# A nanobody on the helical face of a hemerythrin-like protein

The surface covered by this nanobody was built from several helices of the target, a hemerythrin-like domain-containing protein from Polyangia (the sequence may represent just one domain). It was largely nonpolar, with a few charged side chains among the greasy ones. No binding was measured: every structure and outcome described here was computed.

Target sequence: MTDPFALHHDGLVQVHRALSGAFATVIAAPDLPHIIPAARTAAGFLNGHHMMESEVLFPGLRKRARLRSTDVGFLDACDREHHELHLLNERLLAAATAPHPAKIAIVSLARDIATHLAIHTKEEEAGLSPERLSEVISIEGFLEIGRELEDARARALAALGQQ

Starting nanobody: QVQLVESGGGLVQAGGSLRLSCAASGRISDLMNVGWFRQAPGKERESVAAILWGVGNTHYADSVKGRFTISRDNSKNTVYLQMNSLKPEDTAVYYCAAGLFLPSYLGRRYDYWGQGTQVTVSS

Computed backbone of the complex, before any changes:
Amino acid sequence: MTDPFALHHDGLVQVHRALSGAFATVIAAPDLPHIIPAARTAAGFLNGHHMMESEVLFPGLRKRARLRSTDVGFLDACDREHHELHLLNERLLAAATAPHPAKIAIVSLARDIATHLAIHTKEEEAGLSPERLSEVISIEGFLEIGRELEDARARALAALGQQ
Amino acid sequence: QVQLVESGGGLVQAGGSLRLSCAASGRISDLMNVGWFRQAPGKERESVAAILWGVGNTHYADSVKGRFTISRDNSKNTVYLQMNSLKPEDTAVYYCAAGLFLPSYLGRRYDYWGQGTQVTVSS
Repeated sequence: MTDPFALHHDGLVQVHRALSGAFATVIAAPDLPHIIPAARTAAGFLNGHHMMESEVLFPGLRKRARLRSTDVGFLDACDREHHELHLLNERLLAAATAPHPAKIAIVSLARDIATHLAIHTKEEEAGLSPERLSEVISIEGFLEIGRELEDARARALAALGQQ
Repeated sequence: QVQLVESGGGLVQAGGSLRLSCAASGRISDLMNVGWFRQAPGKERESVAAILWGVGNTHYADSVKGRFTISRDNSKNTVYLQMNSLKPEDTAVYYCAAGLFLPSYLGRRYDYWGQGTQVTVSS
């Protein structure tokens, strides 16, 4: 059986690279017909990713892991950073859906998000490394969180199918 | 629910080309990763190429870079795999798959799979 801490970390890195690419696509888009859907999609990915972490993964760790005060501080900082990125993301969506969207405004917001995201994702990848997680939670406890993540993912998928 | 149906497989000589299609029965969400996988006899299924539906970002396995191109047509709910310079090693059943692009402790996850289409490359 592959190490579930490593599987999660590999997936986290891949999602973070795809998020970075999604905002880079917004920044590089040539015109409004390209930038508006790119911005909506990048914002949706960011919201979905952070919702899974702040609503499922982190509460699961708080419930099931033996967290030290530094681990709690790390999770609290990640939640604050998710909120800050969410506010920028809402401004991006508002700019992309404005009656007269301005490409310059959308690019500026996407660059702000990309800058904050680059720092946040590096810190998060280090703090959720297999080494760090194995110090505070058993494989069995982490597999329980994994099942909760899969349940939440299934609910998100069902909600999209209803749109 | 999305149902995926592959087509375009067949027998082709080495050096030839094929274009695979994957038609989706329902709307593919912008948050979906859509990809092609292949499985040769006696081997594990492997990722070939993928595209993030809403953004259009693509990814390719090293073994197919420069020879295969993934693309999409939003109006037809269809993903394509253009396969050029085919080699006998490309012989496999090719599967289309789609999944919500979120991390999972089980690795990358695809929620919908087609039944597959056979590609045979003769020497």

Numbering runs sequentially along each chain and follows no antibody scheme. Of the nanobody's three binding loops, CDR1 lay against target G44, F45 and L160, and CDR2 against A22, T25, T41 and F45. The long CDR3 stretched from target V15, H49 and M52 across to the helix bearing E150, R153 and L157. Each design made one substitution in the template, meaning the best design up to that point, and was compared with it.

## CDR3 and the helices beneath it

The first design changed P to A at position 103, in the middle of CDR3, where the proline had rested on target V15 and H49. Predicted binding improved, and this design became the template. The alanine touched target M52 instead. Elsewhere, binder F101 reached target Q14 and binder L106 settled against target P4 and L143, although binder R109 lost its salt bridge to target E150. Proline restricts the backbone, so removing it probably let the loop resettle.

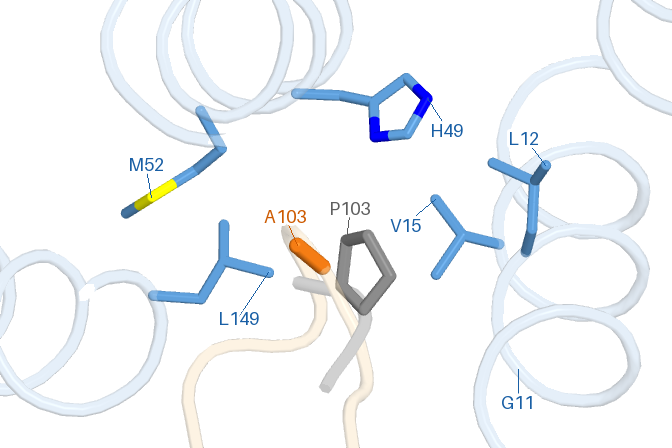
P to A at position 103 near target V15, H49 and M52, with the old side chain gray, the new one orange and target residues blue. Only one of the repeated predictions is pictured each time, with dashes for its possible hydrogen bonds; the discussion ignores those that don't recur across predictions.

Next came L to A at position 100. This CDR3 leucine had lain against target R153, A156, L157 and L160, and its backbone had formed a hydrogen bond to R153. The modelled effect on target engagement was a large loss, with no reliable placement of the nanobody. A methyl group presumably could not cover the nonpolar patch that leucine had filled.

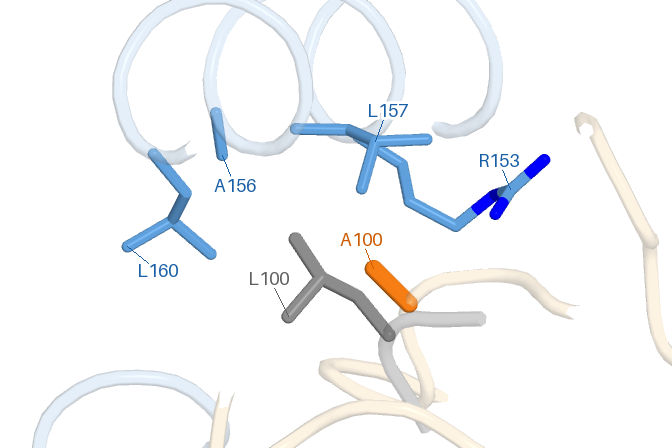
L to A at position 100, with target R153, A156, L157 and L160.

Another design put L to K at position 100, replacing the same leucine beside target A156, L157 and L160. Against the template, the prediction came out far worse, and no trustworthy complex emerged. Lysine has the length that alanine lacks, but it would probably have brought a positive charge into greasy surroundings, close to the positive target R153.

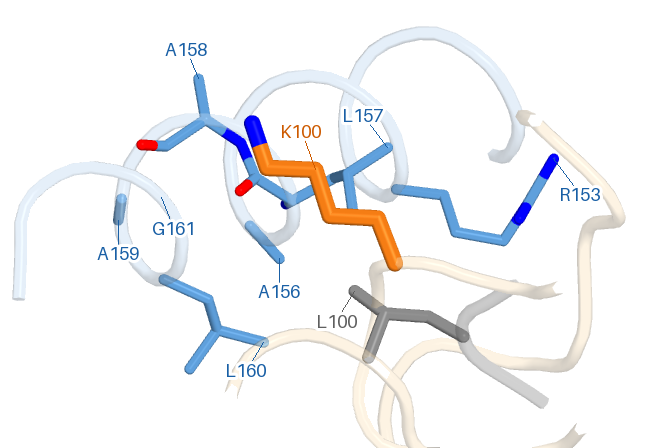
L to K at position 100, laid onto the earlier design's pose, with target R153, L157 and L160 among the residues drawn.

## CDR1 beside target F45

In CDR1, L to Q at position 31 replaced a leucine that had touched target F45. The variant's predicted affinity was similar to the template's, and the leucine was kept. The glutamine leaned on target G44, while binder S29 picked up target L160. The site apparently had room for a polar side chain, and the new contacts may have offset the lost one.

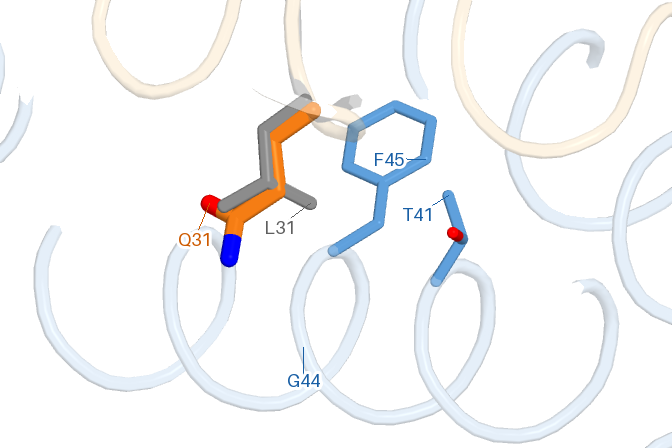
L to Q at position 31, with target T41, G44 and F45.

## Charged and aromatic side chains in CDR3

Near the end of CDR3, D to K at position 111 reversed the charge of a residue that had formed a salt bridge with target R153 and touched L157. Versus the template, this design was predicted to bind far worse. The nanobody could not be positioned with confidence. The likely cause was that an attraction to the arginine had become a repulsion.

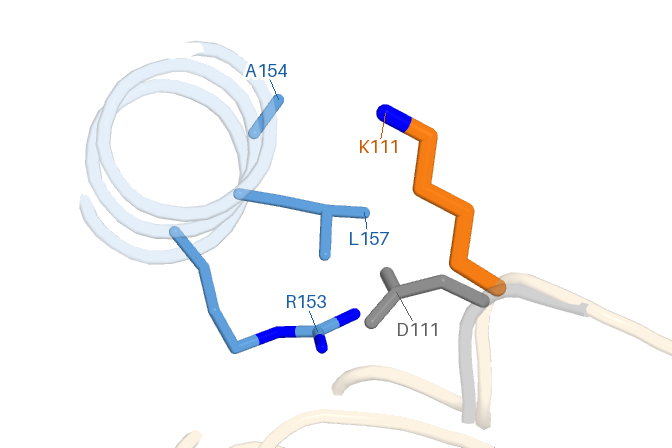
D to K at position 111, laid onto the earlier design's pose, with target R153, A154 and L157.

With F to R at position 101, the substitution fell on a ring that had sat against target Q14, V15 and A18. The predicted consequence was a severe weakening of binding, and no dependable binding mode was found. Arginine is also large, but its charged end needs water or polar partners, which valine and alanine side chains presumably could not supply.

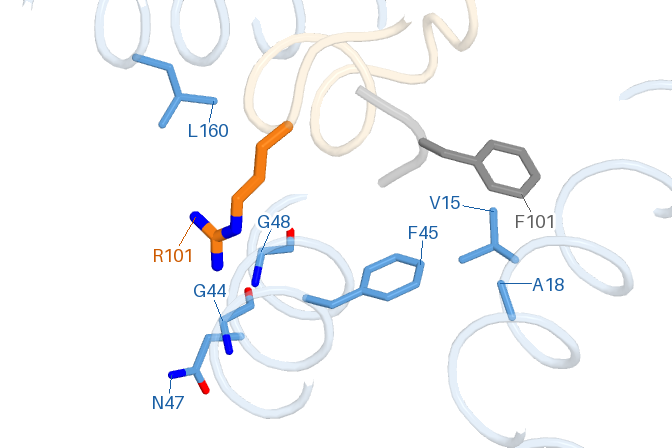
F to R at position 101, laid onto the earlier design's pose, with target V15, A18 and F45 among the residues drawn.

The substitution L to Y at position 100 returned to the leucine that nestled among target R153, A156, L157 and L160. Computed engagement fell sharply relative to the template, leaving the arrangement of the complex uncertain. Tyrosine offers plenty of nonpolar surface, so this suggested that shape mattered too: a long, flat ring with a hydroxyl tip is a poor copy of leucine.

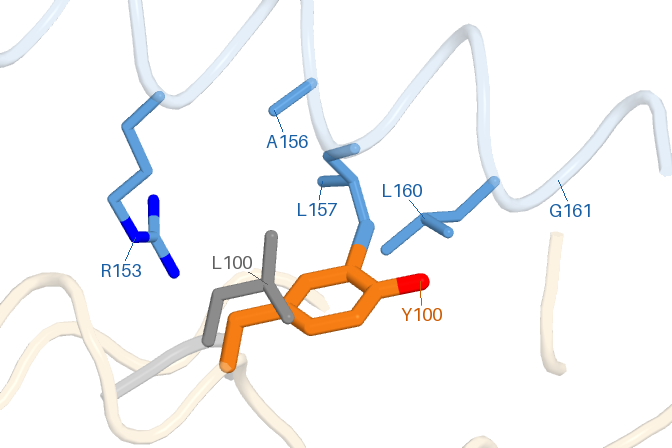
L to Y at position 100, with target R153, A156, L157, L160 and G161.

## The middle of CDR3 and the target's N-terminal helix

One design made S to G at position 104, where the serine had pressed against target G11. It came out better in the prediction and became the template, retaining A103. The glycine only grazed target H8, G11, L12 and L149, and binder R109 gave up a hydrogen bond to target Q14. The contacts alone did not explain the gain. Glycine may have relieved crowding against the helix or allowed a more comfortable turn.

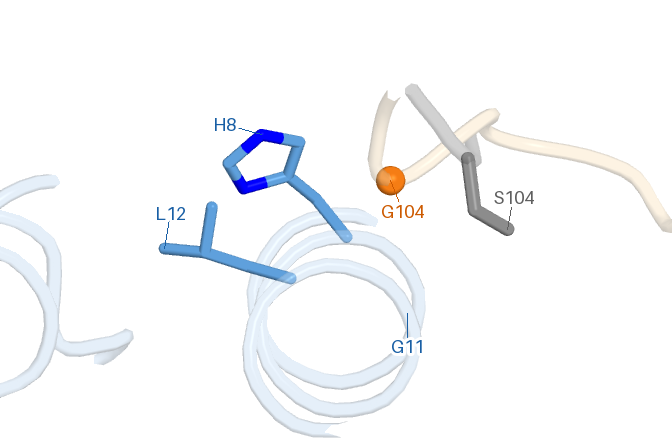
S to G at position 104, with target H8, G11 and L12.

Further along the loop, L to R at position 106 replaced a leucine tucked among target P4, H8, F142, L143 and G146. Predicted affinity was lower than the template's. The arginine touched target L7 instead, and binder L102 lost its contact with target F45 and its backbone hydrogen bond to H49. Binder L100 gained a backbone hydrogen bond to target R153, and binder F101 met target F45, but this did not compensate. The charge had probably kept the side chain out of a mostly nonpolar hollow, shifting the loop.

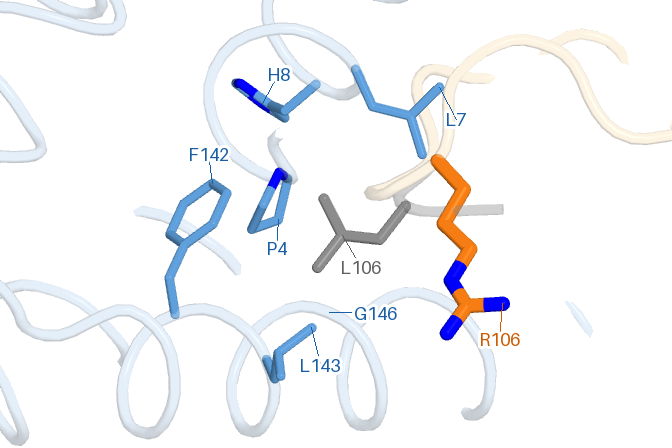
L to R at position 106, with target P4, L7, H8, F142, L143 and G146.

## Around target L160

In CDR1, S to N at position 29 altered a serine that had only brushed target L160. The design was predicted to bind about as well as the template and was not carried forward. Asparagine made the same faint contact. Binder R108 gained a backbone hydrogen bond to target E150, while binder L31 lost touch with target G44. Exchanging small polar residues seemed to matter little beside a leucine.

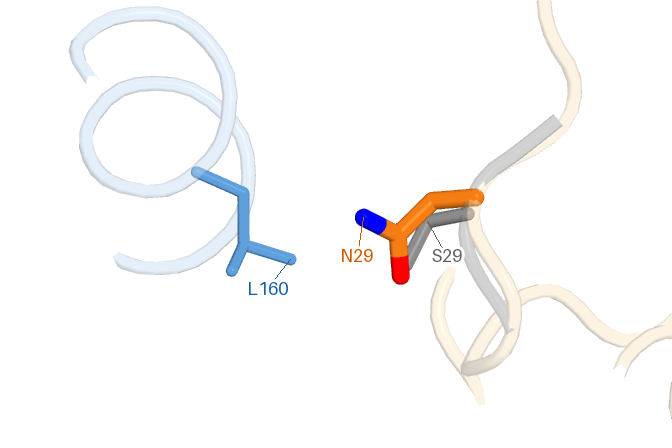
S to N at position 29, with target L160.

Back in CDR3, L to E at position 100 placed an acid where leucine had contacted target R153, A156, L157 and L160. Predicted binding worsened greatly, and no credible docked structure resulted. Glutamate might in principle pair with R153, but the cost of setting a charge against the neighbouring leucines probably dominated.

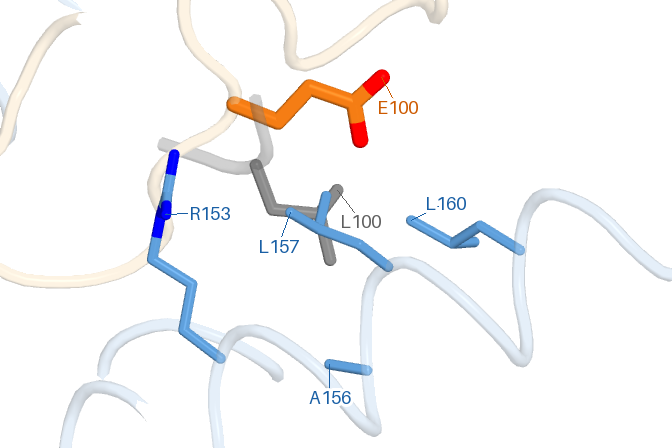
L to E at position 100, with target R153, A156, L157 and L160.

The substitution L to V at position 100 kept a branched hydrocarbon at that same patch, next to target L157 and L160. Modelled engagement was greatly reduced, again without a well-defined complex. Valine is one carbon shorter and branches closer to the backbone. Taken with alanine, lysine, tyrosine and glutamate, it implied that the site required leucine's reach and shape as well as its nonpolar character.

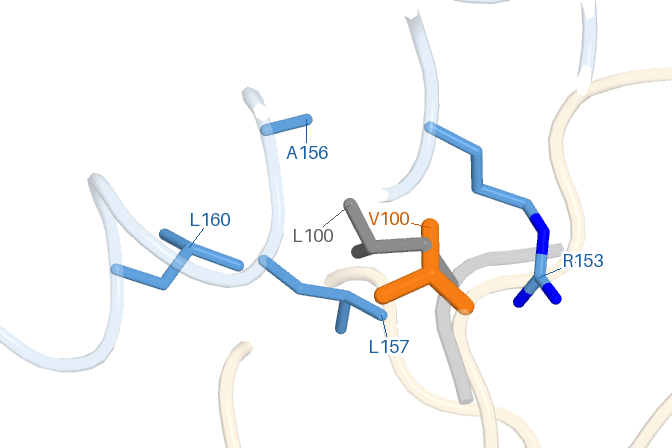
L to V at position 100, with target R153, A156, L157 and L160.

## The turn and the base of CDR3

With G to D at position 104, a side chain was added where glycine had skimmed target H8, G11, L12 and L149. The prediction was worse than for the template. Aspartate pressed on target G11, as serine once had, and binder L106 lost target H8, although binder V55 gained target T25 and binder Y105 gained target G146. Since glycine outperformed both serine and aspartate, the loop probably needed either clearance or flexibility here.

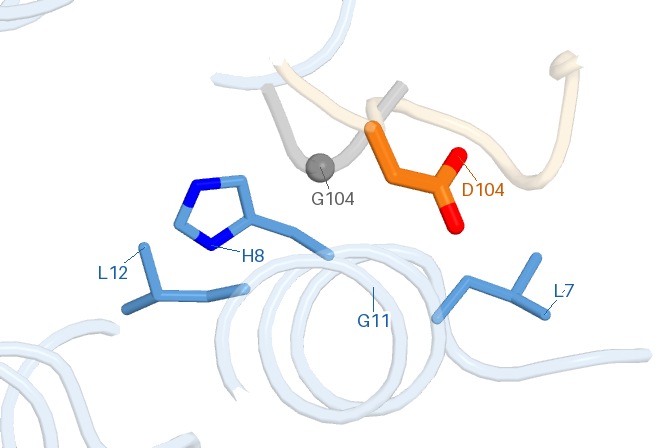
G to D at position 104, with target L7, H8, G11 and L12.

At the base of the loop, Y to I at position 112 removed a ring that had leaned on target L157. The variant had lower predicted affinity. Isoleucine kept no consistent contact with the target, most likely because it was too short to span the gap.

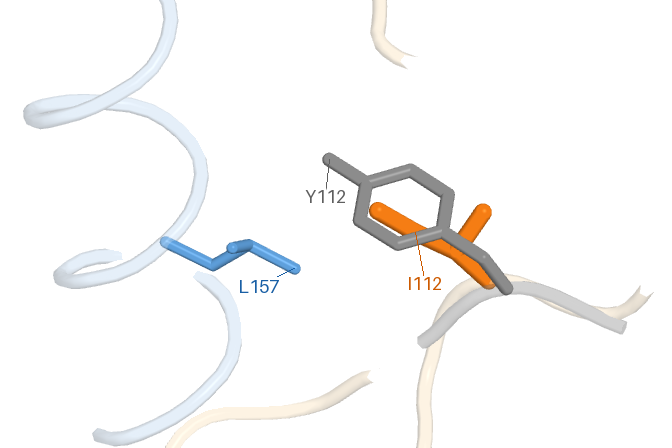
Y to I at position 112, with target L157.

## The CDR1 and CDR2 side

The substitution S to P at position 29 revisited the CDR1 serine that had lightly touched target L160. This design was predicted to bind far better and became the template, retaining A103 and G104. Proline sat firmly against L160. In CDR2, V55 gained target T25 and A38, and N57 formed a hydrogen bond to the backbone of target A18, while binder D30 lost its hydrogen bond to target T41. Unlike serine or asparagine, proline offers a nonpolar ring and stiffens the backbone, and either property could have helped seat the nanobody.

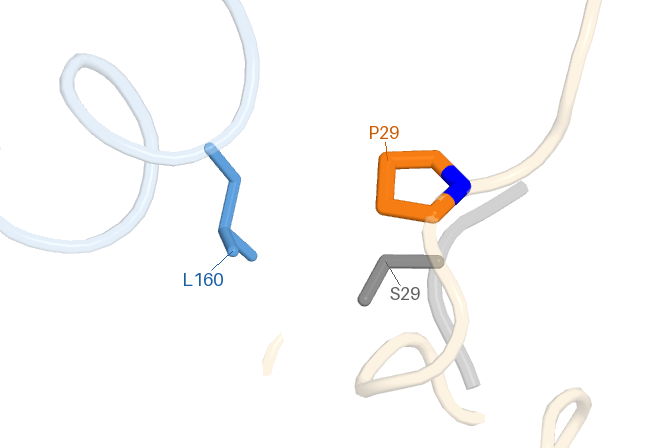
S to P at position 29, with target L160.

In CDR2, G to V at position 54 added bulk where glycine had passed lightly over target P37, A38 and T41. Predicted binding deteriorated severely. The valine took up contact with T41, and neighbouring binder V55 lost target T25, A38 and T41, touching G21 instead. Binder D30 regained its hydrogen bond to T41, but that was not enough. The branched side chain probably displaced the loop or strained a turn suited to glycine.

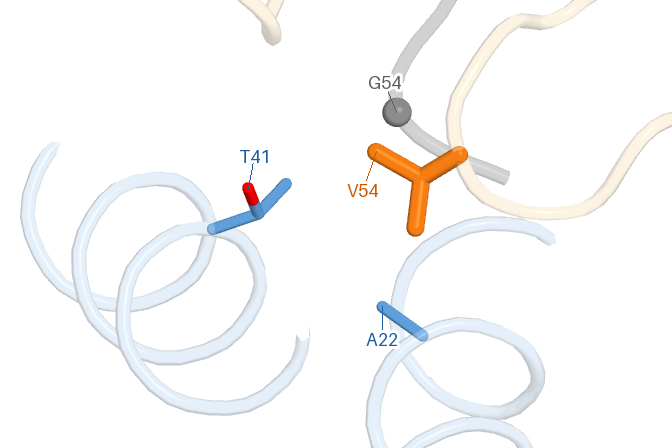
G to V at position 54, with the old binder laid onto the new pose beside target A22 and T41.

## CDR3 at target H49

The substitution L to F at position 102 enlarged a residue that had touched target F45, G48 and M52, with a backbone hydrogen bond to H49. Modelled engagement was reduced relative to the template. Phenylalanine kept those interactions and also lay against H49, while binder F101 gained target A18 and binder A103 gained target R153. However, binder Y105 lost target E150 and R153, and binder L106 lost target F142. The larger ring seemed to buy local contact at the expense of the loop's fit further along.

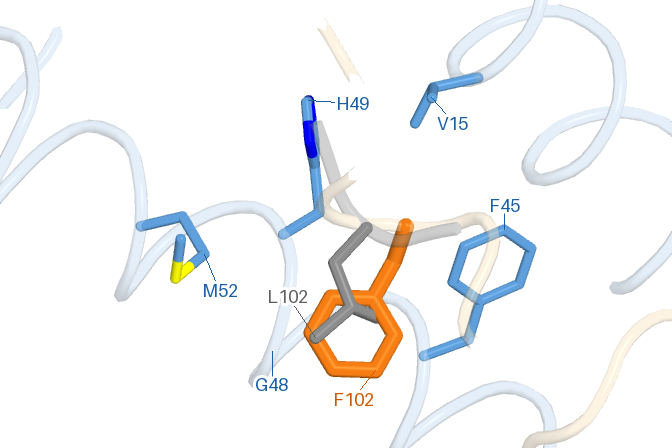
L to F at position 102, with target V15, F45, G48, H49 and M52.

## What the predictions favored on this surface

The best design combined P to A at position 103, S to G at position 104 and S to P at position 29. It was predicted to bind far better than the starting nanobody, with a confidently modelled interface.

Final nanobody: QVQLVESGGGLVQAGGSLRLSCAASGRIPDLMNVGWFRQAPGKERESVAAILWGVGNTHYADSVKGRFTISRDNSKNTVYLQMNSLKPEDTAVYYCAAGLFLAGYLGRRYDYWGQGTQVTVSS

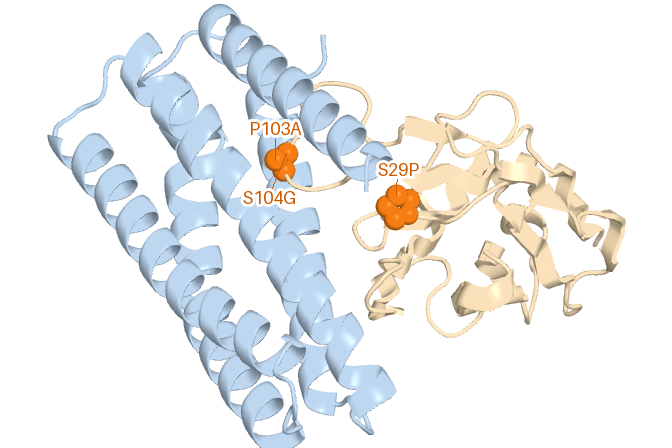
The whole final complex, with the target pale blue, the binder pale orange and side chains that differ from the start as orange spheres.

The predictions favored a binder that gripped this target mainly through CDR3. They called for leucine at position 100 against target A156, L157 and L160, phenylalanine at 101 over target V15, and an acid at 111 facing target R153. Leucine was preferred at 102 beside target F45 and M52, and at 106 in the hollow by target F142 and L143, as was tyrosine at 112. Apart from position 100, each of these preferences rested on a single alternative.

Loop shape also appeared to count. The models favored alanine over proline at 103, glycine at 54 and 104 where the loops ran close to helices, and proline at 29 against target L160, while position 31 tolerated glutamine. The changes to avoid, on these predictions, were charges on the nonpolar patches, a positive side chain opposite target R153, added bulk at the close-fitting positions, and even a seemingly conservative replacement of binder L100.